Scientist: The target is an SH3 domain-containing protein from Alphaproteobacteria: MRYRVIEGWTATYPTAIAVRRGDPVTLDGRRDDWEGHLWVWAQARDGCEGWIPDDCVADGQATRDFDAMELTCGAGAILEGIEQTHGWVLCRASDGRSGWVPSNTLVALSD

The starting minibinder is: PPSEAELAAQEHLEILARAVERMERHGPSPAALFGIHRADEYYERNGVSEEQRRQFERLFERVREYRERRRQQQ

Computed backbone of the complex, before any changes:
């Protein structure tokens, strides 16, 4: 699914937790139920910490890629949508950057 | 003059305030969830001022209010 950005977005934070499938992940037991999803507090190998979905970790390893970073993008940009949750779309820009963008700043394209 | 801990907490408060405002307007994101839940570390672990403690508590109250409104809409 492709999207056009109708309102530009600037990432809220300069950094965010990111993991790749197979990365070691340590949990400290903190859990949160947010909007019907269960989140766990995780430490990645590089010492980055943050909430990840509970199904992103099993047996001390990431089960898939997950990156909490938002994508800074300008109005008029064309993005490839990868995943949608909680009113946000995980997008990839043509320059290879990826990150979360609010759904309400996007319009879906039909070709 | 503010301590190093108070300066760090002020920077975190500013980031958290933006994250809460954006959550209220656009819904939760993984990044917003991250920012919202780190605030308790500064409140409990560092020598924050009484004013900063009150600001953290008010931001947490806004998160709780947002969660309640969302639950009622679903």
């Amino acid at each position: 699914m492709r999207y056009r950005v109708i309102e530009g977005w600037t990432a809220t934070y300069p950094t965010a937790i990111a993991v790749r499938r197979g990365d070691p992940v340590t949990l400290d037991g903190r859990r949160d139920d947010w909007e019907g999803h269960l989140w766990v507090w995780a430490q990645a190998r590089d010492g980055c910490e943050g909430w990840i979905p509970d199904d992103c970790v099993a047996d001390g390893q990431a089960t898939r890629d997950f990156d909490a970073m938002e994508l800074t993008c300008g109005a008029g940009a064309i993005l490839e949508g990868i995943e949608q949750t909680h009113g946000w779309v995980l997008c990839r820009a043509s320059d290879g950057r990826s990150g979360w963008v609010p759904s309400n700043t996007l319009v879906a394209l039909s070709d | 003059p503010p301590s190093e801990a108070e300066l760090a907490a002020q920077e975190h408060l500013e980031i958290l305030a933006r994250a809460v405002e954006r959550m209220e307007r656009h819904g939760p994101s993984p990044a917003a969830l991250f920012g919202i839940h780190r605030a308790d570390e500064y409140y409990e672990r560092n020598g924050v001022s009484e004013e900063q403690r009150r600001q953290f508590e008010r931001l947490f109250e806004r998160v709780r209010e947002y969660r309640e409104r969302r639950r009622q809409q679903q």

Where do they meet?

Colleague: The binder's three helices and the loop after helix 1 cover an aromatic target surface that includes Trp9, Tyr13, Trp34, Trp39, Trp51 and Trp88, alongside acidic Asp32, Glu35 and Glu70. All structures and outcomes here are computed, not measured.

Scientist: What does the first trial, R22I+A31Y+R67K, do?

Colleague: Predicted affinity decreases, and the binder's placement becomes uncertain. Isoleucine cannot reproduce binder Arg22's hydrogen bonds to target Thr10 and Thr12, while tyrosine may crowd target Tyr13 and Glu70. Lysine keeps the charge that paired with target Asp32.

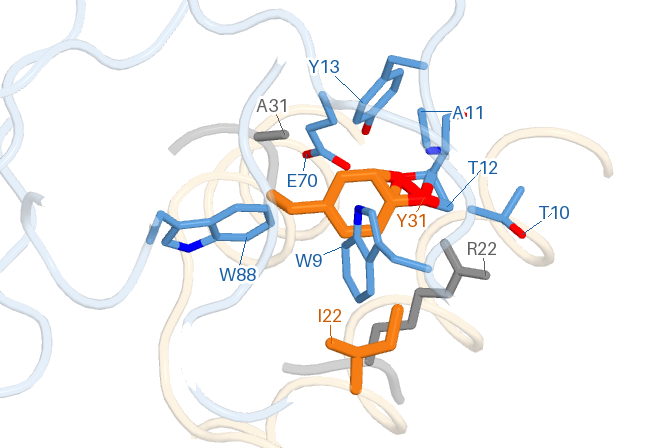
A31Y and R22I near target Trp9, Thr12, Tyr13 and Glu70, with old side chains gray, new ones orange and target residues blue. Only one of the repeated predictions is pictured each time, with dashes for its possible hydrogen bonds; the discussion ignores those that don't recur across predictions.

Scientist: And R22K+F34S+E41D?

Colleague: This is predicted to improve binding and becomes the working design. Binder Lys22 preserves arginine's contacts. On helix 2, Ser34 trades phenylalanine's contact with target Glu49 for a hydrogen bond to the target's Trp51 backbone, and Asp41 gains a salt bridge to target Arg30. Binder Arg38 and Tyr66 also gain hydrogen bonds. Better polar pairing may explain the gain, though no mutation is isolated.

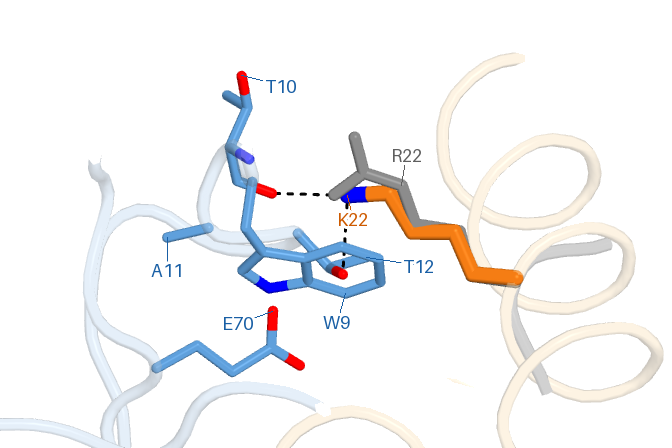
R22K beside target Trp9, Thr10 and Thr12.

Scientist: How does I15L+L33Y+S34P compare with that?

Colleague: Predicted binding is weaker, and the binder shifts. Its Leu15 still meets target Tyr13, but Tyr33 and Pro34 now lie there too, abandoning the tryptophans those positions touched. Proline lacks serine's hydroxyl and may also distort helix 2.

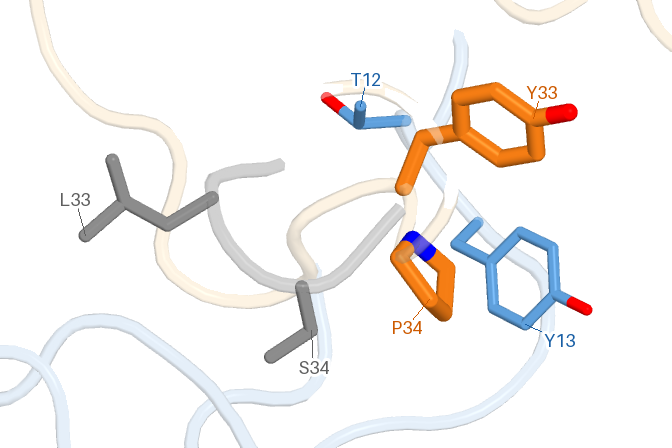
L33Y and S34P near target Thr12 and Tyr13, with the old binder overlaid on the new pose.

Scientist: What about H26E+L33V+H37F?

Colleague: Predicted affinity is far lower, with no reliable bound arrangement. Glutamate removes a ring from beside target Trp9 and Pro102, valine has less reach toward the target's tryptophans, and phenylalanine cannot keep binder His37's hydrogen bond to target Arg30. Any of these could contribute.

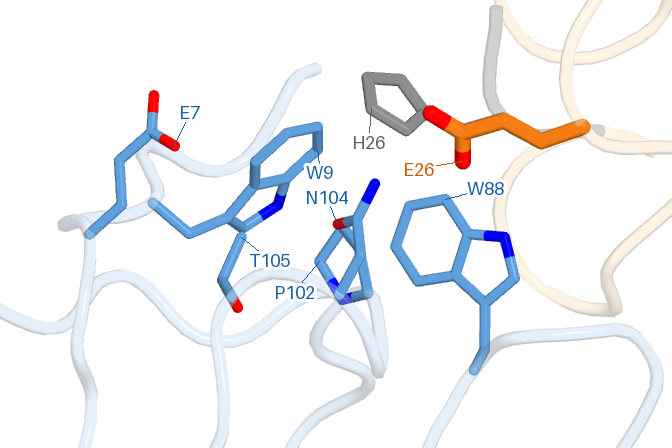
H26E near target Trp9, Pro102 and Asn104.

Scientist: What happens with P28S alone?

Colleague: It is predicted to impair binding severely. Binder Pro28 rests against target Trp34 and Glu35 while its backbone hydrogen-bonds to target Trp88. The variant's contacts are unclear, but proline's rigidity plausibly holds this loop in shape.

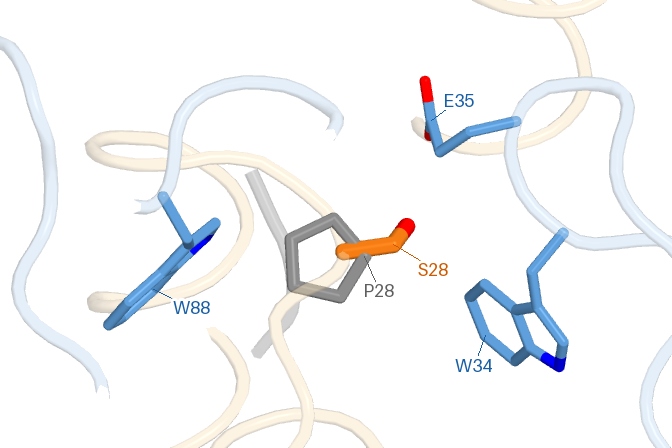
P28S overlaid on the earlier pose, beside target Trp34, Glu35 and Trp88.

Scientist: And I15V+R67H+R70D?

Colleague: Predicted affinity is lower, and the docking is unresolved. Arg67 and Arg70 on binder helix 3 form salt bridges with target Asp32 and Glu35, respectively. Mostly neutral histidine and negative aspartate probably suit that acidic patch poorly, while valine offers target Tyr13 less surface.

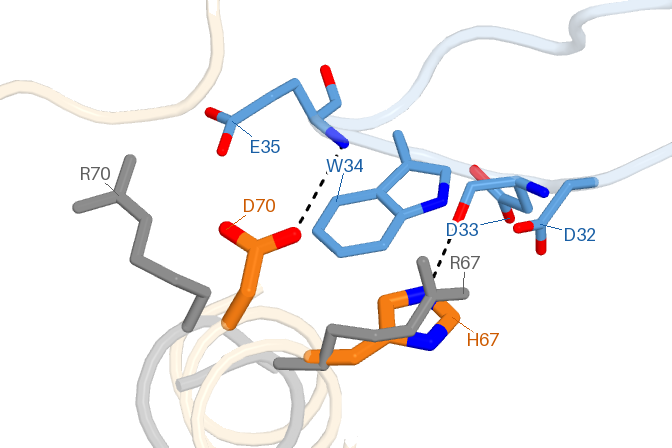
R67H and R70D near target Asp32, Trp34 and Glu35.

Scientist: How does K22R+H26N+P30D fare?

Colleague: Predicted binding is much weaker, without a dependable pose. Binder Pro30 sits against target Trp39, Phe66 and Ala68, a nonpolar patch where burying aspartate could be costly. The binder also loses its His26 ring, whereas Arg22 simply restores the starting residue.

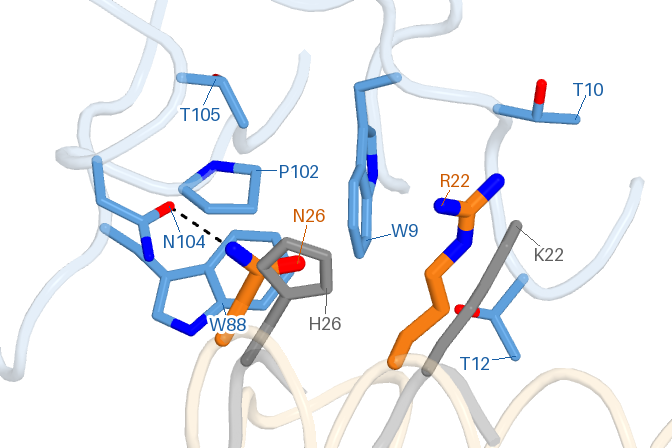
H26N and K22R near target Trp9, Thr12 and Asn104.

Scientist: What comes of I15V+A19K+P28V?

Colleague: Predicted affinity decreases sharply, and the new contacts cannot be assigned. Binder Ile15 and Ala19 both touch target Tyr13, where a long, charged lysine may fit badly. Losing binder Pro28 is also suspect, given P28S.

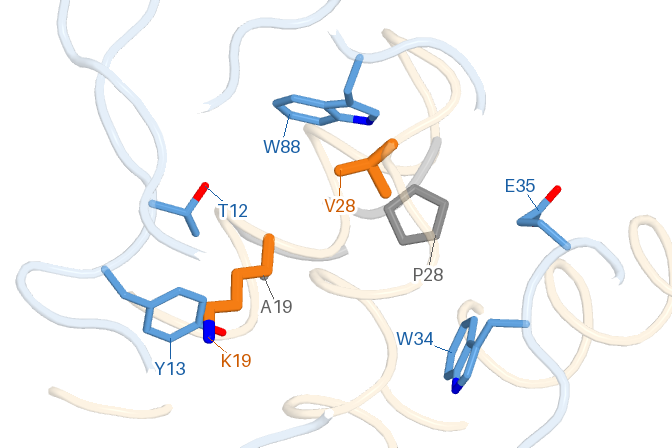
A19K and P28V overlaid on the earlier pose, near target Tyr13, Trp34 and Trp88.

Scientist: And L33F by itself?

Colleague: It is predicted to be deleterious. Binder Leu33 nestles among target Trp34, Trp39 and Trp51. Phenylalanine's placement is uncertain, but since it too is hydrophobic, I infer that size and shape matter here.

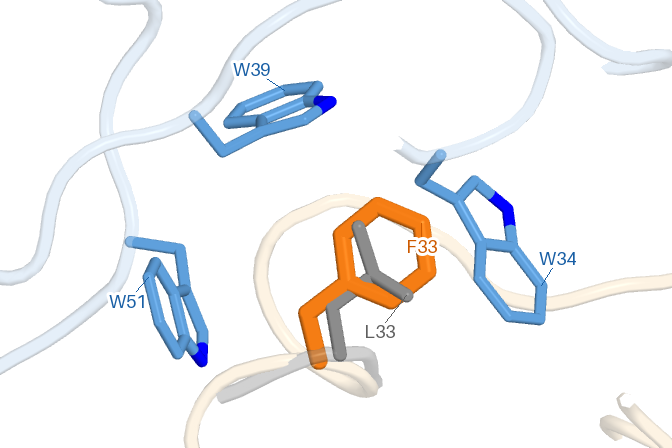
L33F among target Trp34, Trp39 and Trp51.

Scientist: What does I15Y+R38V+Y66H give?

Colleague: Much lower predicted affinity, with no settled geometry. Valine cannot replace binder Arg38's hydrogen bond to the target's Glu49 backbone, and histidine may not reach target Glu35 as binder Tyr66 does. The new tyrosine could also crowd target Tyr13.

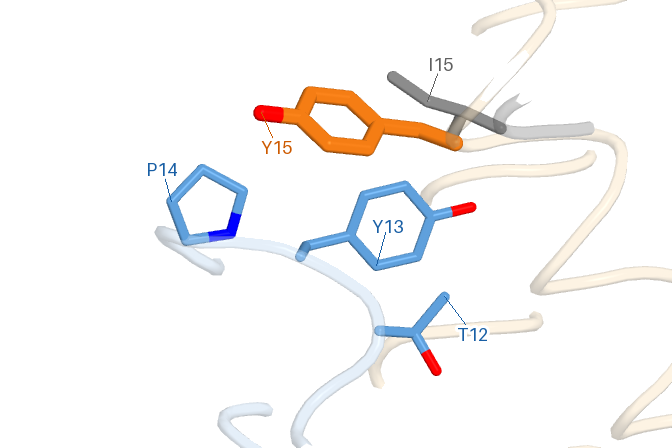
I15Y beside target Thr12, Tyr13 and Pro14.

Scientist: How about R25K+S29D+L33Y?

Colleague: That combination is predicted to be strongly deleterious, and its pose is doubtful. Binder Ser29 hydrogen-bonds to target Glu70, which aspartate would probably repel. Tyrosine again enlarges binder position 33, while lysine retains the charge that paired with target Glu7.

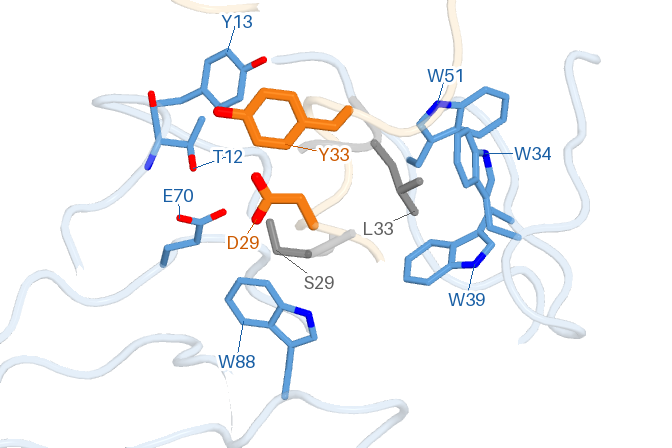
L33Y and S29D overlaid on the earlier pose, near target Trp39, Trp51, Glu70 and Trp88.

Scientist: What is the effect of R67V?

Colleague: Predicted affinity decreases greatly. Binder Arg67 forms a salt bridge with target Asp32, hydrogen-bonds to the target's Asp33 backbone and lies against target Trp34. The variant cannot be placed reliably, but valine presumably lacks both the charge and the length for that role.

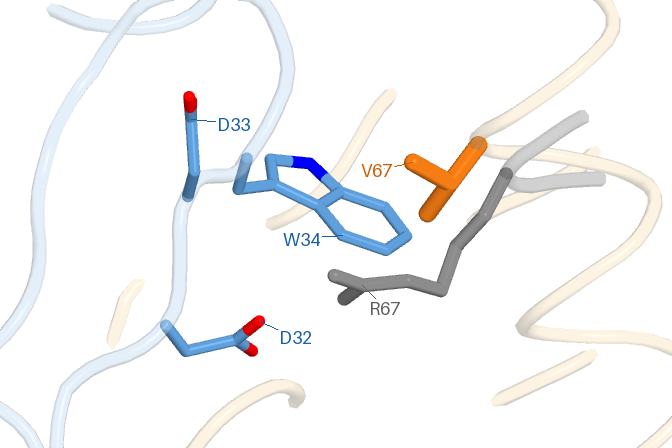
R67V beside target Asp32, Asp33 and Trp34.

Scientist: And K22N+G27N+R38I?

Colleague: Predicted binding is far weaker, leaving the interface undefined. Asparagine may fall short of binder Lys22's partners, target Thr10 and Thr12. Replacing binder Gly27 could strain the loop backbone that bonds to target Trp88, and isoleucine has no side-chain donor for target Glu49.

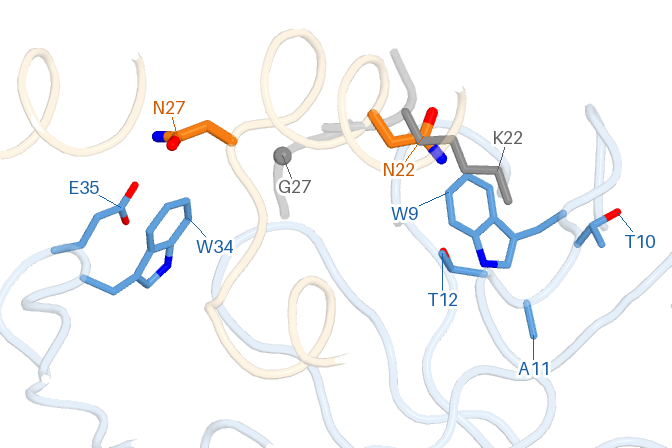
K22N and G27N near target Trp9, Thr10, Thr12 and Trp34.

Scientist: What happens with E4A+E21A+Y43S?

Colleague: Predicted affinity increases greatly, making this the working design. None of these binder positions touches the target steadily, before or after, so contacts do not explain it. The alanines might stabilize helix 1, or shedding negative charge might ease the approach to an acidic site, but both ideas are conjecture.

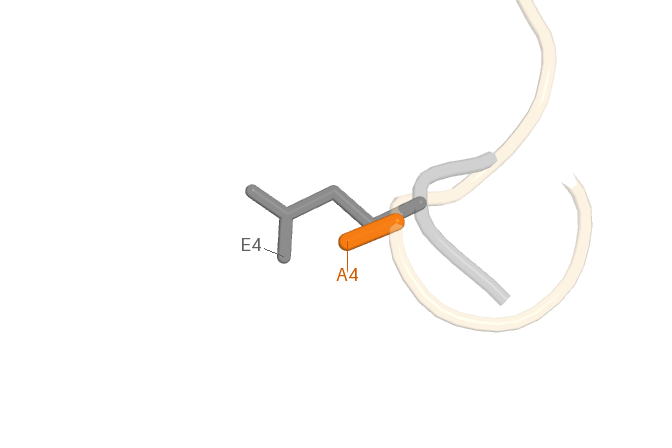
E4A, with no target residue close enough to draw.

Scientist: How does H26L compare with that design?

Colleague: It is predicted to impair binding greatly. Binder His26 lies against target Trp9 and Pro102 and hydrogen-bonds to target Asn104. No trustworthy pose emerges with leucine, suggesting that this spot needs a flat, polar ring more than hydrophobic bulk.

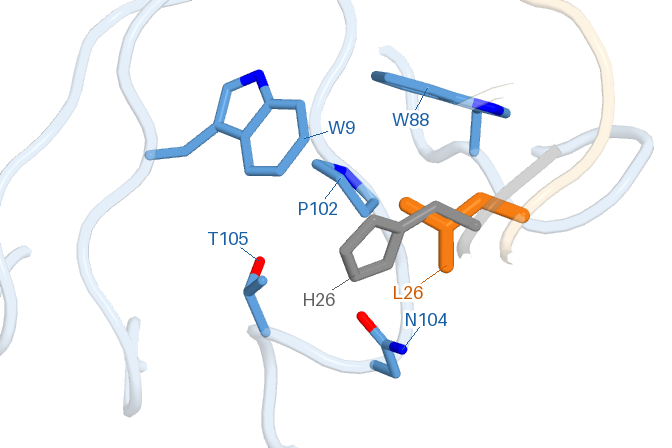
H26L near target Trp9, Trp88, Pro102 and Asn104.

Scientist: And P28N+P30V+G35R?

Colleague: Predicted affinity is much lower, and the arrangement is unclear. The binder loses the prolines that meet target Trp34 and the patch around target Trp39, possibly loosening the turn into helix 2. Arginine also adds bulk where binder Gly35 only grazes target Tyr13.

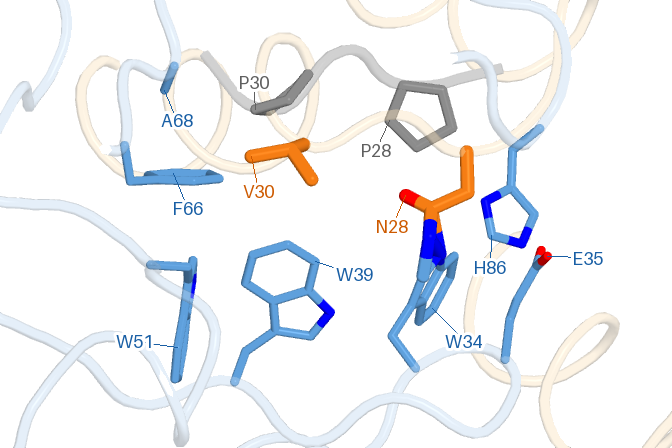
P30V and P28N near target Trp34, Trp39 and Phe66.

Scientist: What about P30E+A32V+G35N?

Colleague: Predicted binding is far weaker, with the new contacts undetermined. Glutamate brings charge to the nonpolar patch occupied by binder Pro30. Binder Ala32 and Gly35 just brush target Tyr13, and larger replacements may not fit.

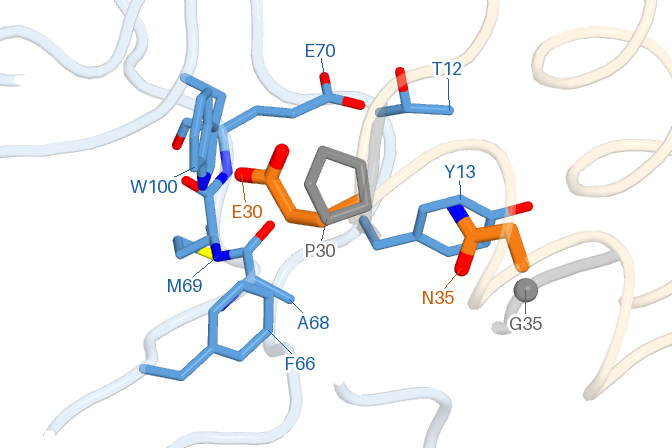
P30E and G35N overlaid on the earlier pose, near target Tyr13, Phe66 and Trp100.

Scientist: What does A19T do?

Colleague: It is predicted to be beneficial and joins the working design. On helix 1, Thr19 keeps alanine's contact with target Tyr13 and adds a hydrogen bond to it, the likely source of the gain.

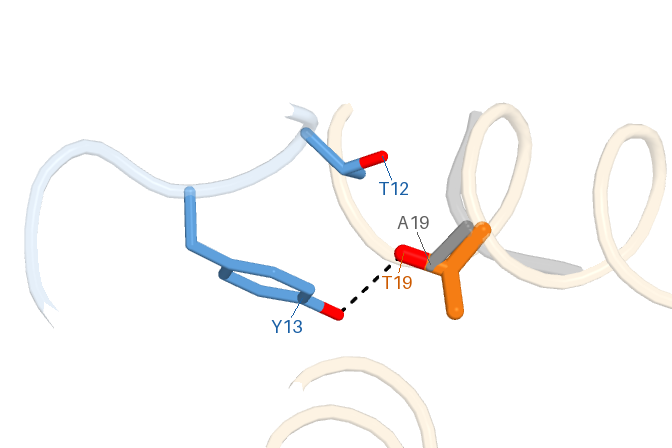
A19T beside target Thr12 and Tyr13.

Scientist: Which design is best overall?

Colleague: The one carrying R22K+F34S+E41D, E4A+E21A+Y43S and A19T. Its interface is confidently modelled, and its predicted affinity is far higher than the starting design's. Its sequence is: PPSAAELAAQEHLEILARTVAKMERHGPSPAALSGIHRADDYSERNGVSEEQRRQFERLFERVREYRERRRQQQ

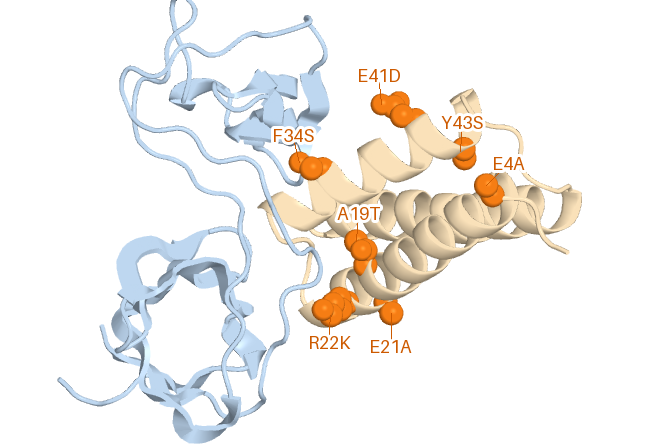
The final complex, with the target pale blue, the binder pale orange and side chains that differ from the start as orange spheres.

Scientist: So what does this target want from a binder?

Colleague: The predictions favor closely fitted side chains against its tryptophans, with polar partners around them. Single mutations give the clearest evidence: on the binder, keep a polar histidine ring at 26, rigid proline at 28, leucine rather than an aromatic at 33 and long, positive arginine at 67, and offer target Tyr13 a small hydrogen-bonding threonine at 19.

Combined mutations lend less certain support to binder Gly27, Ser29 and Pro30 around the loop, and to binder Lys22, Ser34, His37, Arg38, Asp41, Tyr66 and Arg70 as polar partners. Positions away from the interface also deserve attention. The predictions argue against replacing the interface prolines, putting acidic residues at binder positions 29 or 30, and removing the positive charges that face target Asp32 and Glu35.